# Designing an antibody Fv against a Nocardia DUF6221 family protein

The target is a DUF6221 family protein from Nocardia, or possibly one domain of it.

Target sequence: MTIEEFIEARLAEDEQIAQAAAGAPWSAPMPPWVHVEAKAIAADKERLGHLGYVGTIDRDIDRTHVIRHDPAHVLRQCAALRTALKTGKTTKEIAAIWSDHSDYEPGWMTDTE

Starting Fv, with each chain numbered sequentially: VH: EVQLQQSGAELVKPGASVKLSCTASGFTIREYFMHWVKQRPEKGLEWIGRINIFVNRTKYDPKFQDKATITADTSSNTAYLQLSSLTSEDTAVYYCAGQEKRYMEYWGQGTTLTVSS VL: DIQMTQSPASLSASVGETVTITCRASGNIDNRLAWYQQKQGKSPQLLVYNANNLADGVPSRFSGSGSGTQYSLKINSLQPEDFGSYYCQHTKTPITTFGGGTKLEIK

Here is the predicted structure of the unmutated complex.
Amino acid sequence: MTIEEFIEARLAEDEQIAQAAAGAPWSAPMPPWVHVEAKAIAADKERLGHLGYVGTIDRDIDRTHVIRHDPAHVLRQCAALRTALKTGKTTKEIAAIWSDHSDYEPGWMTDTE
Amino acid sequence: EVQLQQSGAELVKPGASVKLSCTASGFTIREYFMHWVKQRPEKGLEWIGRINIFVNRTKYDPKFQDKATITADTSSNTAYLQLSSLTSEDTAVYYCAGQEKRYMEYWGQGTTLTVSS
Amino acid sequence: DIQMTQSPASLSASVGETVTITCRASGNIDNRLAWYQQKQGKSPQLLVYNANNLADGVPSRFSGSGSGTQYSLKINSLQPEDFGSYYCQHTKTPITTFGGGTKLEIK
């Protein structure tokens, strides 16, 4: 598997999950709950109207981390990474985002010809 | 040329701890995953765990989670395996291995650990 | 966690025979499987990678095959230097496991 094929697979997985997830924005006005804002639910009742809260998270800092990385944020990150990937200059750095993935090859960080 | 040189044989008493080392040459360990593998004569190869030095993360087989600690020192290009609360079950040869791609492509010569009262 | 079941545990064969060693994974590993050879008193060495690719310098009498959960290592025309132990390993997940090993004795 090439490094480019590896990255494409990882981006496609993240995009698929974010597109299927509850809409955005996410917020936490009442700890420990995380929920989709009512405007987002109202805008897409067919898909989101059957979802309860996203969930509960006890620690304030973990909850802040989660709501800052809602599905819309993830999709914007993936789009930016795809744009950066087209330059060909950051390919190994982008692959390293997933360095814990079992298909990752540590040797990709070595200079290549 | 890639080479992994392991520390010498150890004879230790039950209950002690030991720290085994594996020094790489021909590459920097930052560019590889470093694995540790246990081999008792009757049990074959058992994967202990590995370290991803680039992001400083380790993974362990659950059987070794409370027994082993894997660390690395990039300035000396050395990976370490610390084993605690030693028992006779820890008597084995311990290998380090380097993963450049998807498998353990490079192996050290092994270190014999004997735990005896 | 994916477990590897390797068989047989030991095998005696004569020079010139063909032998087959098998590994079964508890879940689909999508050819993320390696075979290692360990000769007496030596470190293991990568023999086959990605289920069916020979590592550099490995004689063509060795071959790997399989898919899904079932994998095999075949040694045609067994030679004296082939005796030792053989292990499979999956790398489908970050926690990897070896098969129990096969001790190949030439008699």

All structures and changes in binding described here are computed predictions, unconfirmed by measurement.

## Trial 1: Heavy Phe54 to Leu

Does changing heavy Phe54 to Leu make this Fv a weaker binder of the target?

Prediction: Not weaker, just about equivalent. In CDR-H2, Phe54 rests against target Met109. The smaller Leu only grazes target Ala96, Tyr104 and Met109, while heavy Glu31 picks up packing against Met109. That new contact may make up for the missing ring. The starting design remains the current lead.

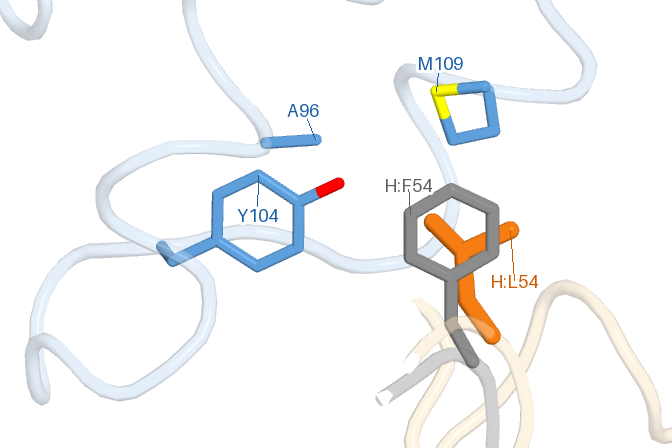
Heavy Phe54 to Leu, with the old side chain in gray, the new one in orange, and target Ala96, Tyr104 and Met109 in blue. In every panel, a dashed line is a polar contact in that particular model; the text goes by what most predictions agree on, which may be fewer bonds.

## Trial 2: Heavy Arg50 to Phe

Is the effect of heavy Arg50 to Phe on affinity positive, negative, or null?

Prediction: Negative. Arg50, in CDR-H2, forms a salt bridge with target Asp100. Phe is bulky but uncharged, with no hydrogen bond to offer a carboxylate. The variant cannot be placed reliably on the target, so the lost charge pair is an inferred cause. The mutation is dropped.

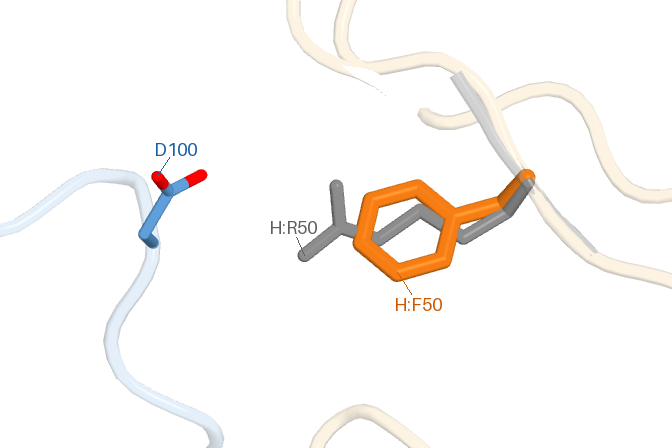
Heavy Arg50 to Phe beside target Asp100, with the variant overlaid on the earlier design's pose.

## Trial 3: Light Arg32 to Asp

Is light Arg32 to Asp expected to enhance or reduce affinity?

Prediction: Expected to reduce it. This CDR-L1 arginine pairs with target Asp103, in an acid-rich loop. No dependable binding arrangement emerges for the variant, but reversing the charge would plausibly turn attraction into repulsion. The current lead keeps its Arg.

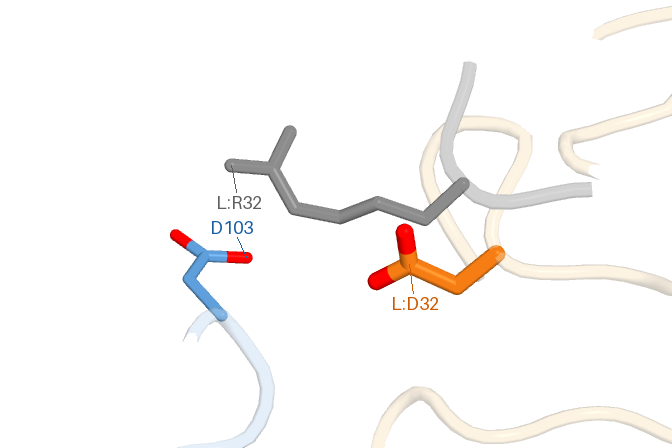
Light Arg32 to Asp, shown with target Asp103.

## Trial 4: Heavy Phe33 to Gln

Would replacing heavy Phe33 with Gln weaken binding?

Prediction: Yes, it gives a weaker binder. Phe33, in CDR-H1, lies against target Tyr104 and Pro106, whose rings suit a flat, nonpolar partner. A flexible, polar Gln probably covers them less well, although its position is too uncertain to say what it touches. Phe33 stays.

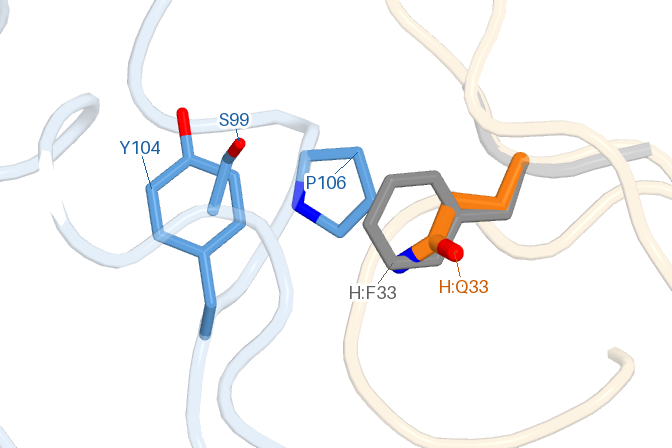
Heavy Phe33 to Gln near target Ser99, Tyr104 and Pro106, with the variant superimposed on the earlier design's pose.

## Trial 5: Heavy Arg57 to Glu and heavy Arg102 to Phe

Do heavy Arg57 to Glu and heavy Arg102 to Phe together have a positive, negative, or null effect on affinity?

Prediction: Negative. Arg57, in CDR-H2, makes a salt bridge with target Asp100. Arg102, in CDR-H3, makes one with target Asp103 and packs against that residue and target Glu105.

The mutations remove positive charge and add an acid opposite an already acidic surface, which is a likely source of trouble. The modelled complex is unreliable, however, and neither mutation can be blamed individually. Both are discarded.

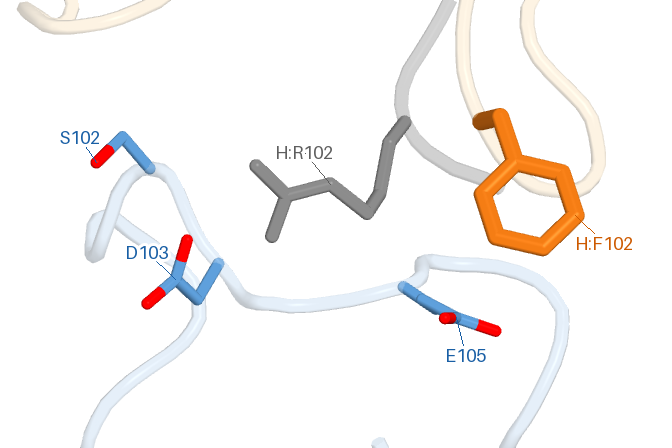
Heavy Arg102 to Phe with target Ser102, Asp103 and Glu105, the variant laid over the earlier design's pose.

## Trial 6: Heavy Tyr32 to Phe and heavy Phe33 to Ile

Should we expect heavy Tyr32 to Phe, combined with heavy Phe33 to Ile, to raise or lower affinity?

Prediction: Expected to lower it. Of these CDR-H1 neighbours, Tyr32 only brushes target Pro106, whereas Phe33 packs against target Tyr104 and Pro106. The variant has no trustworthy fit to inspect.

Ile is hydrophobic, but branched instead of flat. Taken with the Gln trial, this suggests that heavy position 33 prefers a ring, though the lost hydroxyl at position 32 could also contribute. The current lead is unchanged.

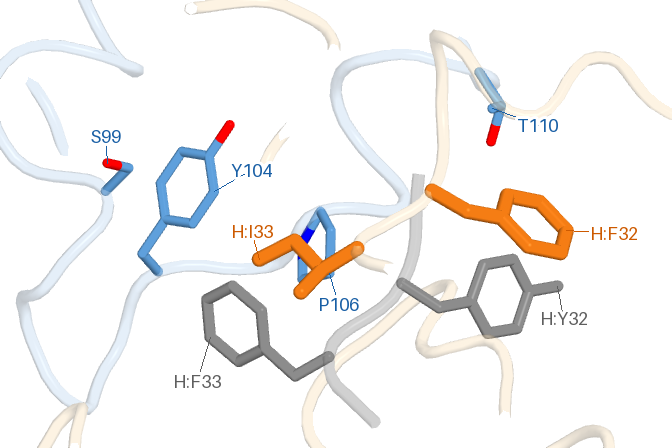
Heavy Phe33 to Ile and heavy Tyr32 to Phe, with target Ser99, Tyr104, Pro106 and Thr110.

## Trial 7: Heavy Glu100 to Asp

Does heavy Glu100 to Asp make the Fv a weaker binder?

Prediction: Yes, a weaker one. This CDR-H3 residue hydrogen-bonds to target Gly107, backbone to backbone. Asp has the same charge and backbone groups, so that contact does not explain the result, and the variant's placement is unresolved. Perhaps holding the carboxylate closer to the main chain unsettles the loop. The mutation is not kept.

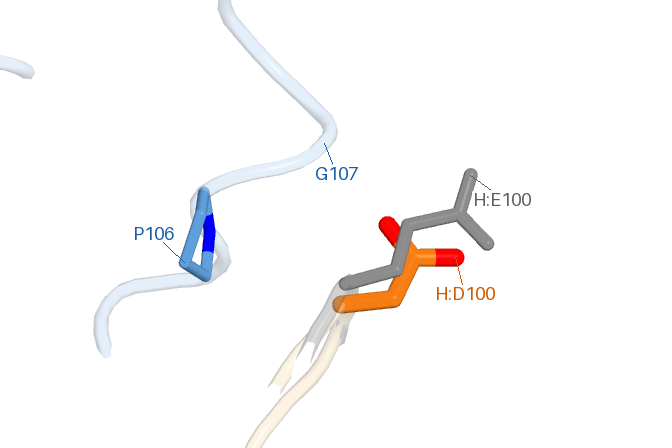
Heavy Glu100 to Asp, shown with target Pro106 and Gly107.

## Trial 8: Heavy Arg57 to Gly and heavy Lys101 to Leu

Is the combined effect of heavy Arg57 to Gly and heavy Lys101 to Leu positive, negative, or null for affinity?

Prediction: Negative. Gly removes the side chain that pairs with target Asp100 and can make CDR-H2 more flexible. In CDR-H3, Lys101 packs against target Glu105, and Leu would put an uncharged group beside that acid. Either change could matter, and with no convincing model of the complex, their effects cannot be separated. Neither is carried forward.

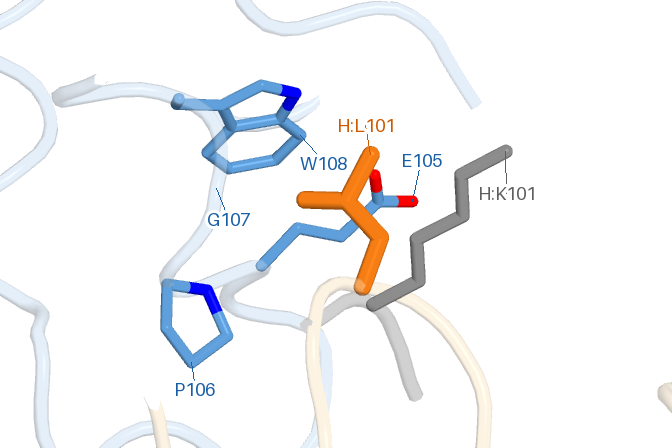
Heavy Lys101 to Leu near target Glu105, Pro106, Gly107 and Trp108, with the variant placed on the earlier design's pose.

## Trial 9: Heavy Asn52 to His and heavy Glu100 to Arg

Are heavy Asn52 to His and heavy Glu100 to Arg together expected to enhance or reduce affinity?

Prediction: Expected to enhance it. In CDR-H2, Asn52 hydrogen-bonds to target Ser99 and Asp100; His gives up those bonds and lays its ring against target Tyr104. Heavy Arg100 keeps the backbone bond to target Gly107, packs against that glycine and adds a hydrogen bond to target Thr110. Its length and positive charge plausibly suit this acidic region better than Glu or Asp.

Contacts also shift elsewhere. Heavy Lys59 gains a salt bridge with target Asp100, light Pro94 packs against the same residue, and light Arg32 hydrogen-bonds to target Ser102. Light Lys92 loses its backbone bond to that serine, and heavy Arg102 stops packing on target Glu105. The credit belongs to the pair of mutations, and this variant becomes the current lead.

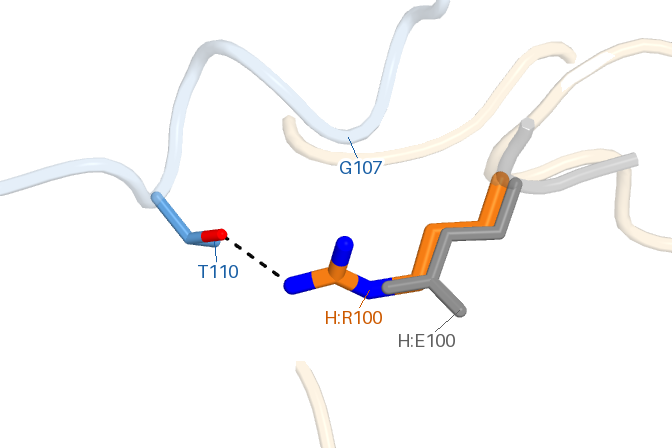
Heavy Glu100 to Arg, shown with target Gly107 and Thr110.

## Trial 10: Heavy Glu31 to Gln and heavy Phe54 to Leu

Would heavy Glu31 to Gln, together with heavy Phe54 to Leu, weaken binding?

Prediction: Yes, binding is weaker. In the current lead, Glu31 of CDR-H1 shares a backbone hydrogen bond with target Gly107 and packs against target Thr110. Gln keeps the bond but exchanges the packing for a hydrogen bond to the backbone of target Met109. Phe54 now lies across target Glu93, Ala96 and Met109, of which Leu retains only Met109.

Leu alone made little predicted difference earlier, which casts some suspicion on the loss of the acid at position 31. That test used a different background, though, so the cause stays open. Both mutations are dropped.

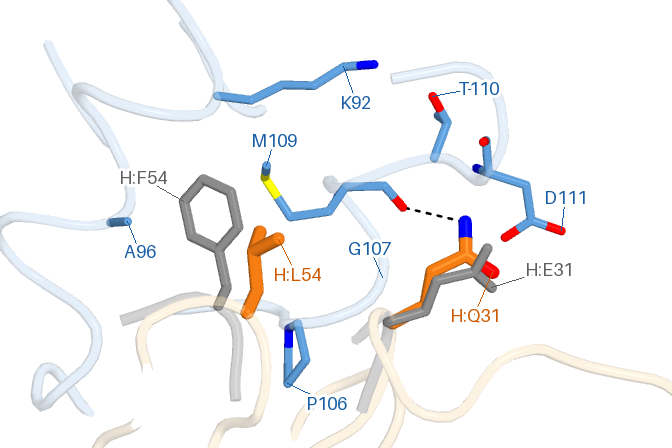
Heavy Glu31 to Gln and heavy Phe54 to Leu, with target Lys92, Ala96, Pro106, Gly107, Met109, Thr110 and Asp111.

## Trial 11: Heavy Tyr32 to Asp and light Arg32 to Ser

Is the effect of heavy Tyr32 to Asp plus light Arg32 to Ser on affinity positive, negative, or null?

Prediction: Strongly negative. Heavy Tyr32 still just skims target Pro106, while light Arg32 has both its salt bridge to target Asp103 and its hydrogen bond to target Ser102. The variant yields no reliable bound structure.

Ser is short and neutral, so it cannot replace the charge pair, an explanation that agrees with the earlier light Arg32 to Asp result. The new heavy-chain acid may add a penalty of its own. The current lead stands.

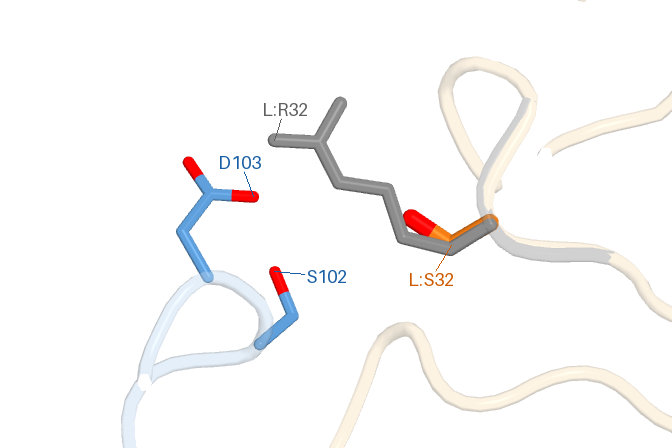
Light Arg32 to Ser with target Ser102 and Asp103, the variant overlaid on the earlier design's pose.

## Trial 12: Heavy Tyr32 to Ser and heavy Arg57 to Gln

Is heavy Tyr32 to Ser, paired with heavy Arg57 to Gln, expected to enhance or reduce affinity?

Prediction: Expected to enhance it. Ser32, like Tyr before it, has only glancing contact with target Pro106. Gln57 gives up the salt bridge to target Asp100 and lightly touches that residue and target Ser99.

These contacts do not account for the gain. The bridge may be dispensable because heavy Arg50 and Lys59 also serve target Asp100. The earlier losses involving Arg57 came with other mutations and before Lys59 was engaged, so they never established that it was essential. Both mutations enter the current lead.

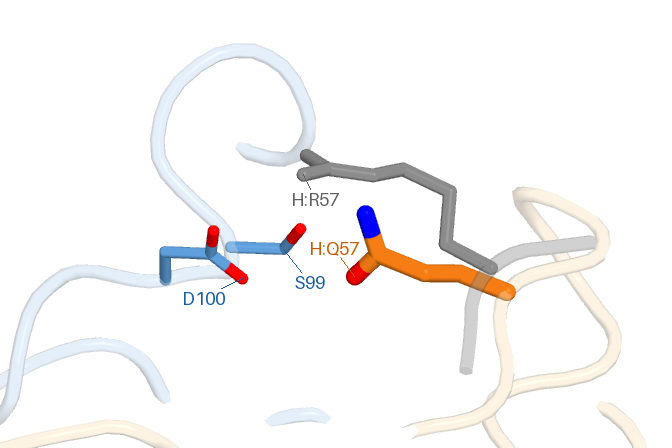
Heavy Arg57 to Gln, shown with target Ser99 and Asp100.

## Trial 13: Heavy Phe54 to Trp and heavy Arg100 to Asp

Do heavy Phe54 to Trp and heavy Arg100 to Asp make this a weaker binder?

Prediction: Yes, a far weaker one. Phe54 packs against target Glu93, Ala96 and Met109, and heavy Arg100 holds the backbone bond to target Gly107. Where the variant would sit is unclear.

Trp might be too large for its site, while Asp brings a short acidic side chain back toward an acidic loop. Asp at this position was also predicted to be unfavorable on its own, making it a reasonable suspect without clearing Trp. Neither is kept.

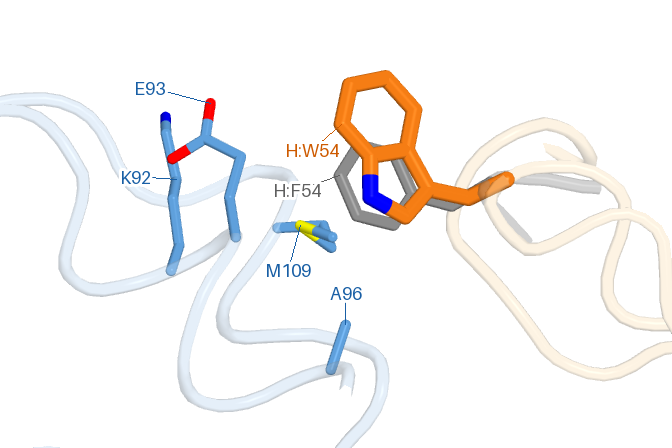
Heavy Phe54 to Trp, with target Lys92, Glu93, Ala96 and Met109.

## Trial 14: Heavy Phe54 to Leu and light Pro94 to Val

Is the effect of heavy Phe54 to Leu with light Pro94 to Val positive, negative, or null for affinity?

Prediction: Roughly null. Leu trades the packing of Phe54 for faint contacts with target Lys92, Glu93, Ala96 and Tyr104. In CDR-L3, Val is similar in size to Pro and packs against target Asp100 as Pro does. Meanwhile, heavy Glu31 leaves target Thr110 and forms a salt bridge with target Lys92, perhaps offsetting the looser packing. The current lead stays as it is.

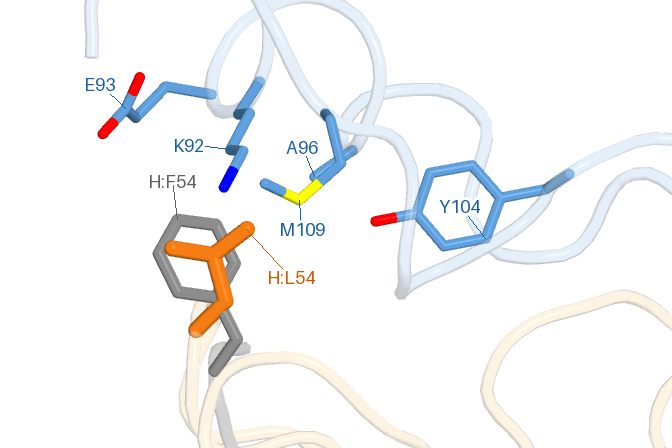
Heavy Phe54 to Leu, with target Lys92, Glu93, Ala96, Tyr104 and Met109.

## Trial 15: Heavy Glu31 to Asp

Is heavy Glu31 to Asp expected to enhance or reduce affinity?

Prediction: Expected to enhance it. Glu31 packs against target Met109 and Thr110. Asp keeps the Thr110 contact and forms a salt bridge with Lys92 on a target helix, while heavy Phe54 shifts its packing from Met109 to that lysine.

Glu could reach target Lys92 in the previous trial, but there it lost Thr110. The shorter acid seems able to satisfy both at once. Asp31 is carried into the current lead.

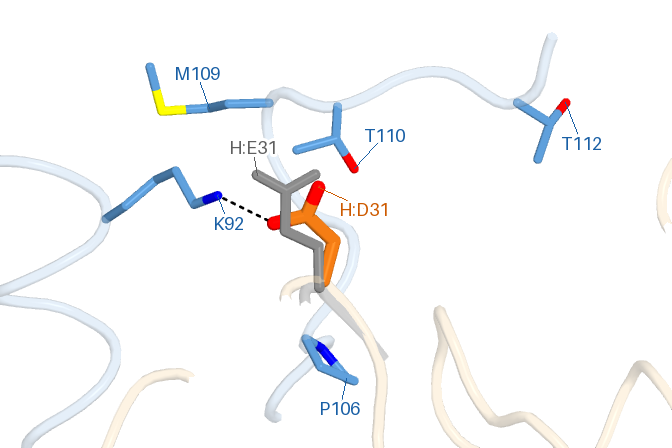
Heavy Glu31 to Asp, with target Lys92, Pro106, Met109, Thr110 and Thr112.

## The resulting design

The best design overall carries heavy Glu31 to Asp, Tyr32 to Ser, Asn52 to His, Arg57 to Gln and Glu100 to Arg, with the light chain unchanged. It is predicted to bind far better than the starting Fv, although confidence in its modelled interface is only moderate.

Final sequences: VH: EVQLQQSGAELVKPGASVKLSCTASGFTIRDSFMHWVKQRPEKGLEWIGRIHIFVNQTKYDPKFQDKATITADTSSNTAYLQLSSLTSEDTAVYYCAGQRKRYMEYWGQGTTLTVSS VL: DIQMTQSPASLSASVGETVTITCRASGNIDNRLAWYQQKQGKSPQLLVYNANNLADGVPSRFSGSGSGTQYSLKINSLQPEDFGSYYCQHTKTPITTFGGGTKLEIK

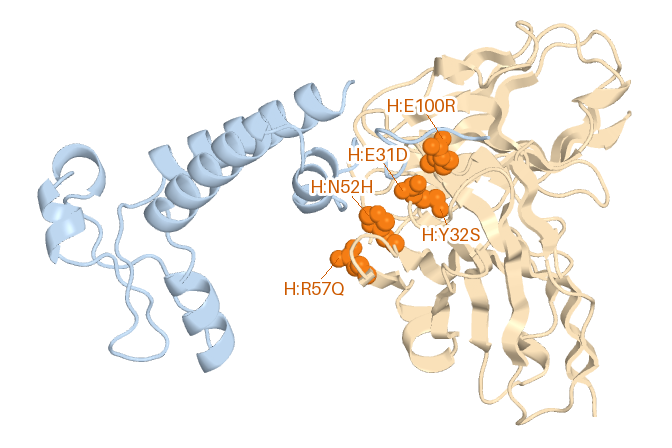
The whole final complex, with the target in pale blue, the binder in pale orange and side chains that differ from the start as orange spheres.

## What this target wants from a binder

The predictions favor positive charge facing the target's acidic loop. Heavy Arg50 and Lys59 pair with target Asp100, light Arg32 and heavy Arg102 pair with target Asp103, and heavy Lys101 lies against target Glu105. Single mutations support heavy Arg50 and light Arg32 most directly. Not every salt bridge appears necessary, since neutral Gln is accommodated at heavy position 57.

Toward the target's C-terminus, the favored design has a long, basic Arg at heavy position 100, meeting target Gly107, Thr110 and Thr112. Heavy Val2 and Gly26 extend the interface to target Thr112 and Glu113, though neither was varied.

Rings are favored around target Tyr104 and Pro106: Phe at heavy position 33 and His at 52, the latter tested only alongside heavy Arg100. Heavy Phe54 covers the helical residues Lys92, Glu93 and Ala96 of the target, and Leu can be about as good there. The place for an acid is heavy position 31, where a short Asp meets target Lys92.

The predictions argue against removing the charge from heavy Arg50 or light Arg32, replacing the ring of heavy Phe33, or putting Asp at heavy position 100. Charge is best matched locally, with basic side chains toward the acidic loop and an acid toward the helix's lysine.